Interviewer: The target is the head decoration protein from Psychrobacter: MVDFTYTTEQPLPVDVTPITDSVVPTTATAYHKGDLLIIAAGTNVATHSDSSTGAQADWHVICLTDVTAAQATEKLAMGVEMPVYVAGKFDVAGVKLNGVALTPTQKLAARAYANRSTKITLSVVK

The starting minibinder is: SELIQEPNYAKYGDLALSVPGIDAKRNTVVIELDDANTGIVKDVFAGIRKNESVSVEIDRKRYTITVLAIDAAARQLRLRAAVEPLQ

The two are predicted to dock like this:
């Protein structure tokens, strides 16, 4: 038995308890806490949102924890899924595209998409 | 069991734990408990308050995490980790 202090980097969820689920990773693909992920139609497979191609890129869930490419391959081989957020309110400053923070244009697009097409709200936290 | 802290998780025996979320308004946390050796997520617990506990079984042992305190502004928790063998 041990008592300890746990410190983390800035958490994403704000104001409300988030709802989580699990998804199938793509082999040899790294995922980062806060990444915007697309869930493929008819499967439970997660791929990275690619808003670099447009301001209206789709996304459905937020990556909950870091997963390395090696870990993603192992999880897929073992039939193990990775955790994601599917609903809640999240700090837009913590949201990423494959590990890279959003630009102001991308934040606007991600927030607009969330409001129209997901159970997630992205907010500016003060 | 030995406690080892990494930047994004803590290891206690065969348990890897992380706190992927803190809800400052409700003063609750999200706790993820993984098998440290395989990387398999055993469970994710949401809405956990001060003085609440969560548990998972890994390799015939029960690991219990108790939230002792939550300081959302500091991004810190005070936690208790315990392990007991299953018979």
């Amino acid at each position: 038995m041990v008592d300890f202090t746990y410190t983390t980097e800035q958490p994403l969820p704000v104001d409300v308890t988030p709802i989580t689920d699990s998804v199938v990773p793509t082999t040899a693909t790294a995922y980062h806490k806060g990444d915007l992920l697309i869930i493929a139609a008819g499967t439970n497979v997660a791929t990275h949102s690619d808003s670099s191609t447009g301001a209206q890129a789709d996304w459905h869930v937020i990556c909950l924890t870091d997963v390395t490419a090696a870990q993603a391959t192992e999880k897929l081989a073992m039939g193990v899924e990775m955790p994601v957020y599917v609903a809640g309110k999240f700090d837009v400053a913590g949201v990423k595209l494959n590990g890279v923070a959003l630009t102001p244009t991308q934040k606007l697009a991600a927030r607009a998409y969330a409001n129209r097409s997901t159970k997630i709200t992205l907010s500016v936290v003060k | 069991s030995e406690l080892i802290q990494e930047p994004n998780y803590a290891k206690y025996g065969d348990l890897a734990l992380s706190v992927p979320g803190i809800d400052a308004k409700r003063n609750t946390v999200v706790i993820e408990l993984d098998d440290a050796n395989t990387g398999i997520v055993k469970d994710v617990f949401a809405g956990i308050r001060k003085n609440e506990s969560v548990s998972v079984e890994i390799d015939r042992k029960r690991y219990t995490i108790t939230v002792l305190a939550i300081d959302a502004a500091a991004r810190q928790l005070r936690l208790r980790a315990a392990v007991e063998p299953l018979q």

Designer: All structures and binding effects here are computed estimates, untested by experiment.

Interviewer: The first variant is V41->I + L79->V. The binder's V41 touches target P83, while L79 pairs backbones with target F4 and rests against F4 and Y6. Might it be expected to bind more poorly?

Designer: No; binding should be similar, so the starting design remains the incumbent, the best so far. I41 still meets P83. V79 loses Y6 but keeps F4, and the preserved backbone pairing may be what matters.

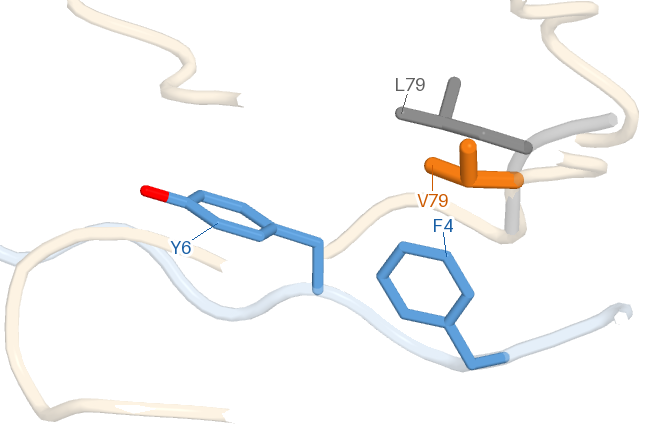
L79->V beside target F4 and Y6, with the old side chain gray, the new one orange and target residues blue. Here and below, any dashes link polar atoms that lie close in one sampled model; some don't hold up in repeat predictions, and the text doesn't count them.

Interviewer: Binder P20 hydrogen-bonds through its backbone to target K33, and loop residue R26 bonds to the backbone of target D15. Is complex formation favoured or disfavoured by P20->F + R26->S?

Designer: Neither, by prediction. F20 lies against target L12, P13 and K33, while S26 has no lasting contact. New packing may offset the lost hydrogen bonds.

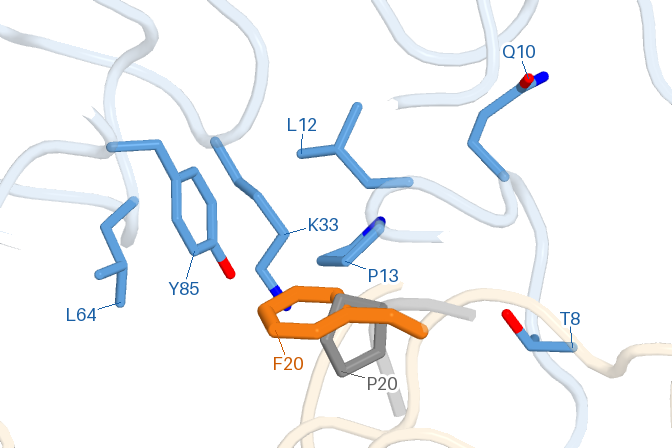
P20->F near target L12, P13 and K33, with the old binder overlaid on the new pose.

Interviewer: On the binder's strands, V30 touches target P18 and L68 touches target D3. How would V30->W + L68->I change engagement?

Designer: Predicted engagement stays about the same. I68 keeps D3, and W30 reaches target P13 as well as P18, without evident benefit.

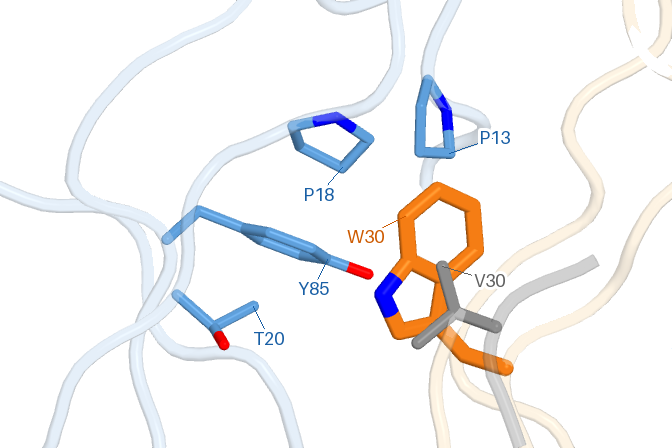
V30->W among target P13, P18, T20 and Y85.

Interviewer: Besides V30's contact, binder Q76 touches target T5 and hydrogen-bonds to T7, while R80 touches target M1 and salt-bridges D3. Any binding penalty from V30->L + Q76->T + R80->V?

Designer: None predicted, and no bonus either. However, this variant cannot be placed reliably on the target, so it doesn't show that the salt bridge is dispensable.

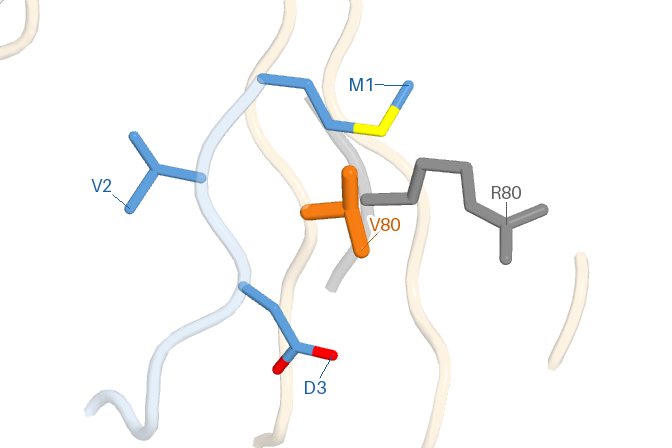
R80->V beside target M1, V2 and D3.

Interviewer: Binder loop residue L3 touches target V2 and F4, P20 bonds to target K33, and A81 pairs backbones with V2. Explain briefly how L3->K + P20->A + A81->R changes binding.

Designer: It greatly boosts predicted binding and becomes the incumbent. K3 only grazes target T5, A20 meets target L64, and R81 keeps its pairing while leaning on V2 and F4. Binder S18 and V19 now bond to K33, though Q5 and Y12 lose contacts. Removing proline may let that strand settle better, but no substitution can take sole credit.

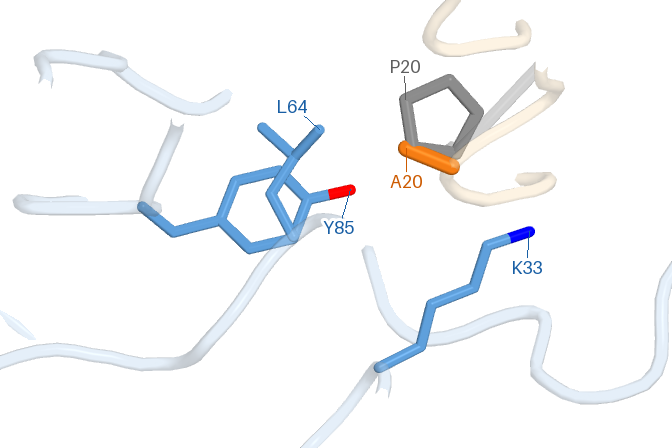
P20->A near target K33, L64 and Y85.

Interviewer: Now I22->T + R75->G. Binder I22 touches target T8 and P11; R75 touches both, pairs backbones with T8 and bonds to target E9. Might this variant be expected to bind more poorly?

Designer: Yes, far poorer binding is expected, with no dependable pose. Both substitutions trim side chains from the same patch, and flexible glycine may loosen the paired strand.

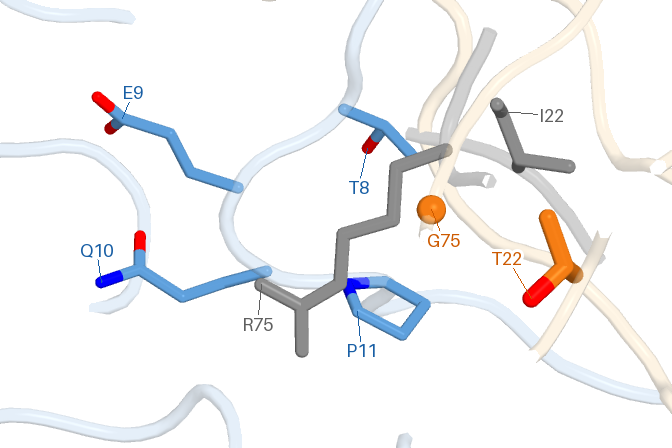
R75->G and I22->T beside target T8, E9, Q10 and P11.

Interviewer: Binder Y12 now lacks a steady partner, V44 sits against target T20, L64 and P83, and R81 against target V2 and F4. Is complex formation favoured or disfavoured by Y12->F + V44->I + R81->Y?

Designer: Strongly disfavoured in the prediction. F12 gains F4, but Y81 loses it, I44 loses T20, and binder V19 loses its bond to target K33. Several small misfits may add up.

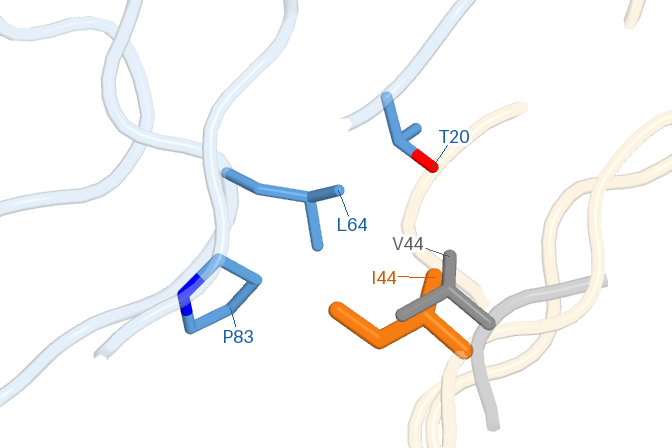
V44->I among target T20, L64 and P83.

Interviewer: In the incumbent, V30 touches target P18 and Y85, and V44 covers target T20, L64 and P83. How would V30->W + V44->Q change engagement?

Designer: It should weaken engagement sharply, and the placement is uncertain. Tryptophan at 30 is tolerated in the starting background, so I suspect polar glutamine on a largely hydrophobic patch, although the backgrounds differ.

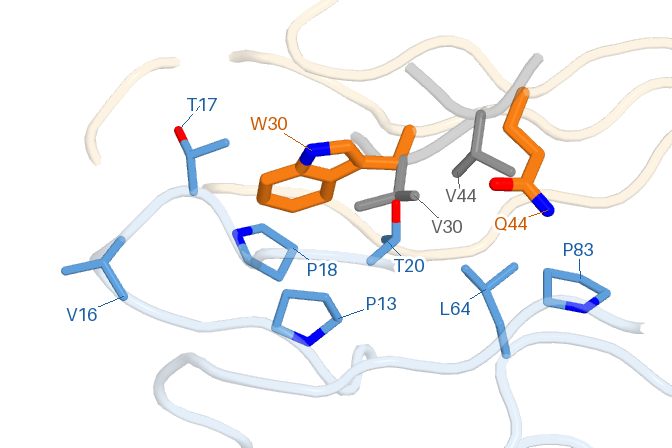
V30->W and V44->Q near target P18, T20, L64 and P83.

Interviewer: Binder strand residue E32 touches target L64 and hydrogen-bonds to T65, while R81 lies along target V2 and F4. Any binding penalty from E32->Q + R81->F?

Designer: Yes, a large predicted penalty, with no trustworthy contacts to explain it. An aromatic ring at 81 again accompanies a loss, but never as the only substitution.

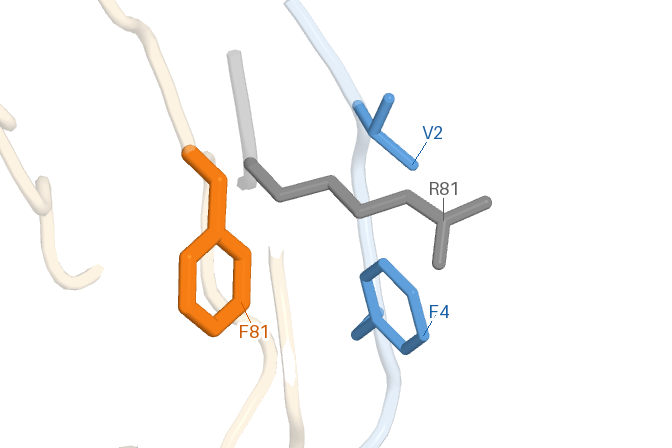
R81->F beside target V2 and F4.

Interviewer: Binder V19 bonds through its backbone to target Y6, T8 and K33, and nestles against the first two. V30 meets target P18 and Y85. What does V19->M + V30->F do to binding?

Designer: It severely erodes predicted binding, leaving no clear pose. Valine is compact and suits strands; two larger side chains may crowd this face.

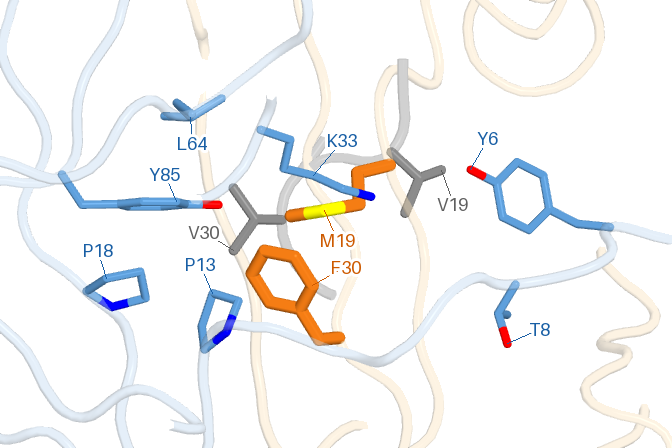
V19->M and V30->F near target Y6, T8, P18 and Y85.

Interviewer: Take K25->I + V30->G + L68->P. Binder K25 touches target D15, V30 touches P18 and Y85, and L68 touches D3. Should we expect poorer binding?

Designer: Yes, much poorer binding is expected, and no convincing complex emerges. Glycine and proline can both destabilise strands, and isoleucine removes a positive charge beside acidic D15.

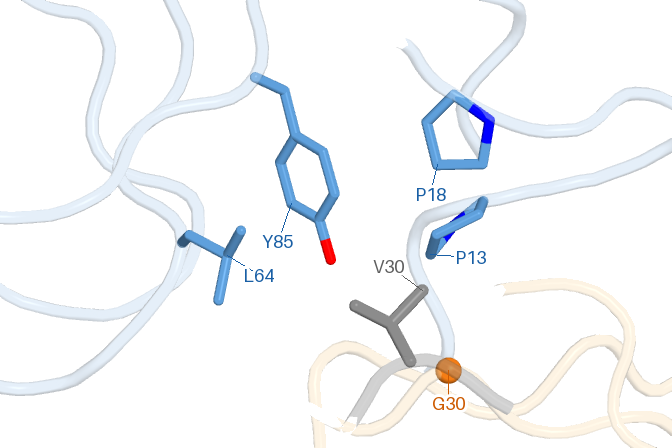
V30->G near target P13, P18, L64 and Y85.

Interviewer: Binder R26 makes both a salt bridge and a hydrogen bond with target D15, while R81 pairs with target V2 and touches F4. Is complex formation favoured or disfavoured by R26->V + R81->A?

Designer: Favoured, by prediction, and this becomes the incumbent. V26 only brushes D15, and the restored A81 keeps the backbone pairing. Binder Y12 regains target M1 and V2, perhaps because alanine leaves room. Apparently neither arginine is essential, though their effects aren't separated.

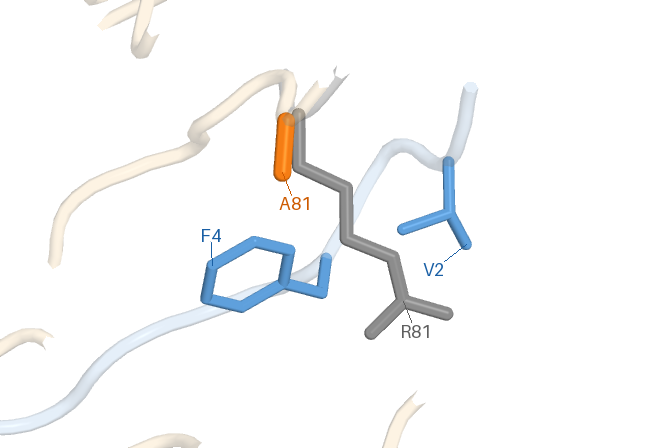
R81->A beside target V2 and F4.

Interviewer: Binder E2 grazes target F4 from a loop, while strand residues A20 and I22 meet target L64 and T8 respectively. How would E2->K + A20->V + I22->L change engagement?

Designer: Modelled engagement weakens greatly, and the new contacts are uncertain. Altered branching may disturb the strand's fit. Size alone is a poor explanation, since an earlier variant tolerates phenylalanine at 20.

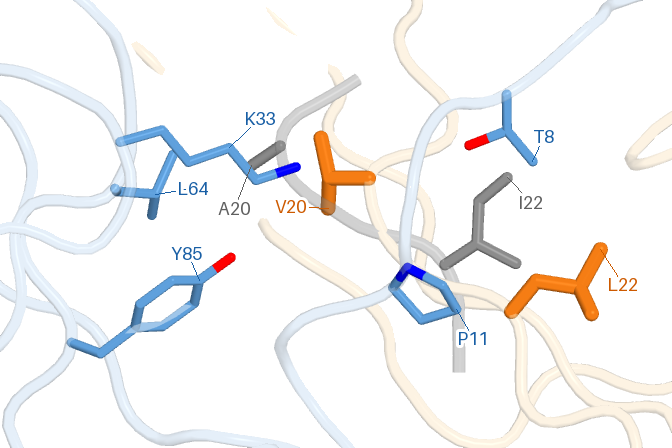
A20->V and I22->L near target T8, P11, K33 and L64.

Interviewer: Binder V19 bonds to target Y6, T8 and K33, and A46, on another strand, touches target P18. Any binding penalty from V19->H + A46->Y?

Designer: Yes, a heavy one is predicted. The pose shifts: H19 lies against target P11, L12 and P13, and Y46 hydrogen-bonds to the backbone of target V14, D15 and V16. The bulky rings probably push the binder into a less favourable arrangement despite these new contacts.

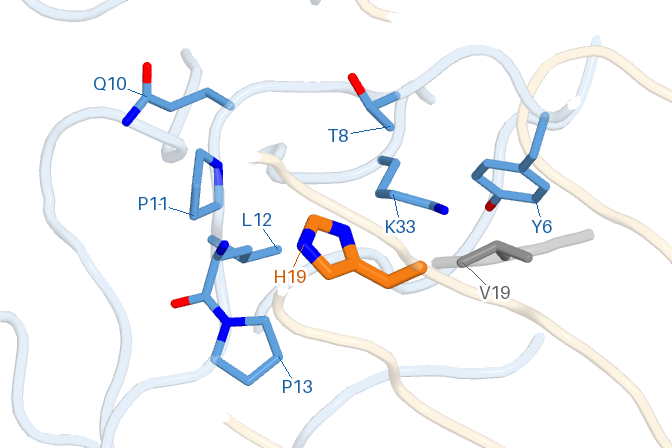
V19->H near target Y6, T8, P11, L12 and P13.

Interviewer: Binder loop residue Y9 bonds to target Y6, T65 and D66, S18 bonds to target K33, and G21 skims target Q10, P13 and Y85. How does Y9->T + S18->N + G21->A change binding?

Designer: It sharply erodes computed binding, with no reliable placement. Threonine probably cannot span tyrosine's contacts, and even a methyl group at 21 might crowd the target.

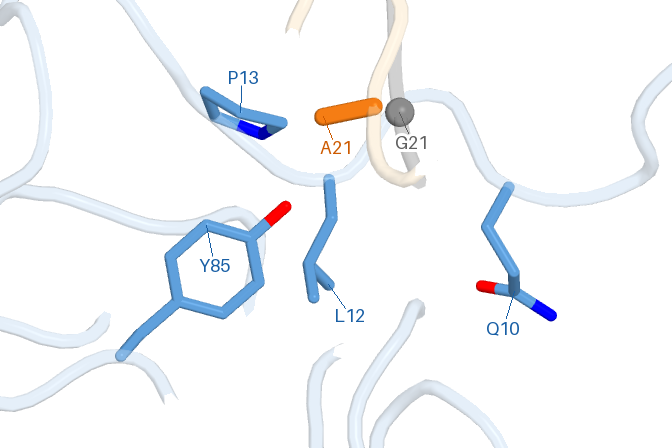
G21->A near target Q10, P13 and Y85, with the variant overlaid on the earlier design's pose.

Interviewer: Binder I22 rests on target T8, and strand residue G47 just reaches target T17. Might the I22->E + G47->N variant be expected to bind more poorly?

Designer: Yes, far poorer binding is expected, and the pose is unresolved. Glutamate may bury a charge, while asparagine needs room that glycine doesn't.

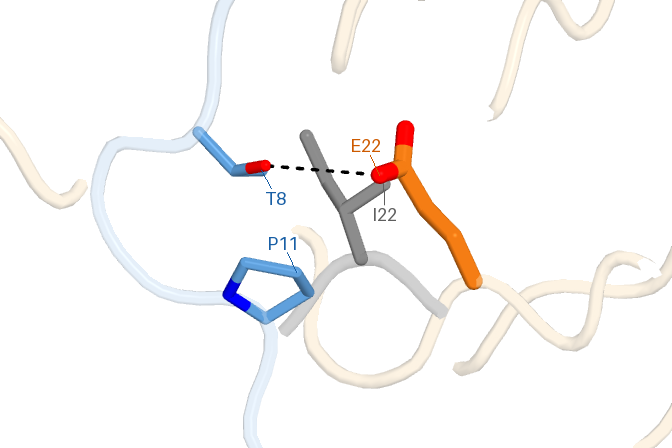
I22->E beside target T8 and P11.

Interviewer: Binder N8 and V19 both bond through their backbones to target Y6, and V19 also presses against it. Is complex formation favoured or disfavoured by N8->D + V19->T?

Designer: Heavily disfavoured in the model, without a credible pose. Threonine resembles valine in shape, so added polarity there, or the new loop charge at 8, may be responsible.

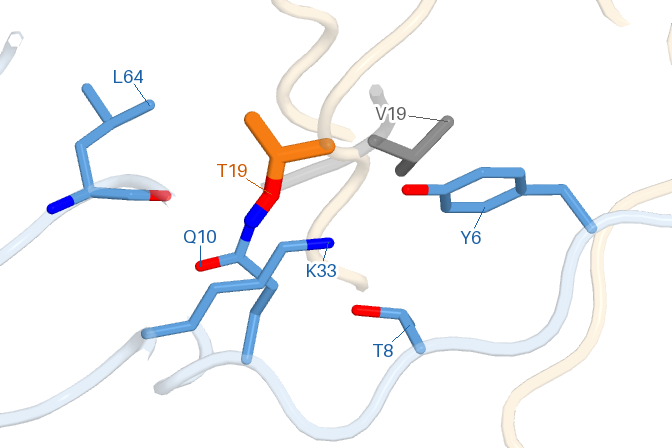
V19->T near target Y6, T8, K33 and L64.

Interviewer: Binder L77 and A81 pair backbones with target Y6 and V2 respectively, and G47 grazes target T17. How would G47->E + L77->F + A81->M change engagement?

Designer: It should weaken engagement greatly; the contacts can't be read with confidence. All three residues grow, so crowding is plausible, although position 81 can accommodate a long arginine.

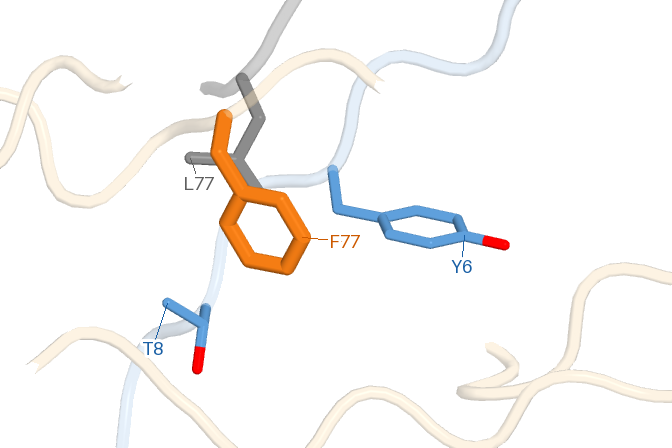
L77->F beside target Y6 and T8.

Interviewer: Binder V44 covers target T20, L64 and P83, and A46 touches target P18. Any binding penalty from V44->S + A46->L?

Designer: Yes, a large predicted penalty, and no settled pose. Serine probably covers the hydrophobic patch poorly, while leucine may be too large beside P18.

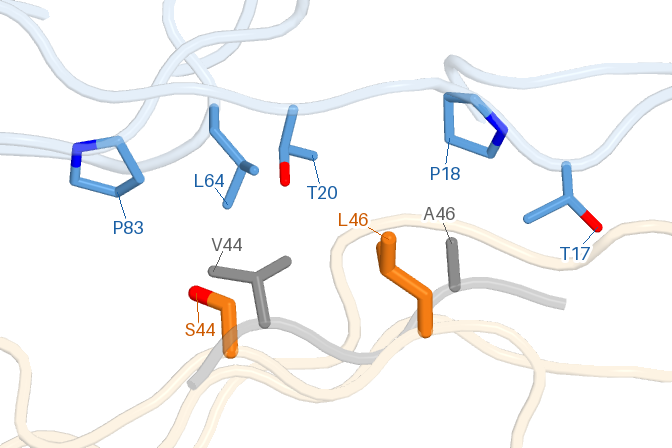
V44->S and A46->L near target P18, T20, L64 and P83.

Interviewer: Which design is best overall?

Designer: The incumbent carrying L3->K + P20->A + R26->V, predicted to bind far better than the start: SEKIQEPNYAKYGDLALSVAGIDAKVNTVVIELDDANTGIVKDVFAGIRKNESVSVEIDRKRYTITVLAIDAAARQLRLRAAVEPLQ

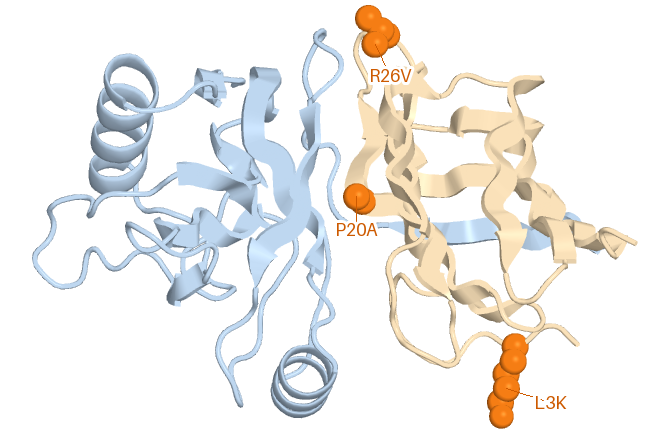
The final complex, with the target pale blue, the binder pale orange and the side chains of L3->K + P20->A + R26->V as orange spheres.

Interviewer: What does this target want from a binder?

Designer: The predictions favour a strand that pairs with the target's N-terminal stretch: binder R75, L77, L79 and A81 bond backbone to backbone with target T8, Y6, F4 and V2. Nonpolar binder A10, L17 and L79 pack around the F4 and Y6 rings. On another strand, they favour compact V19 against Y6, alanine at 20 against target L64, glycine at 21 and isoleucine at 22 against T8.

Small hydrophobic side chains suit the target's body, with binder V44 on target T20, L64 and P83, and A46 on target P18. Polar contacts complete the interface: binder Y9 and E32 bond to target T65 and S18 to target K33, while binder K25 and R80 salt-bridge target D15 and D3.

The predictions discourage larger or polar residues at binder 19, polar ones at 44, bulk at 46, aromatics at 81, and new glycines or prolines in strands. Each of these preferences is an inference, because every variant combines substitutions.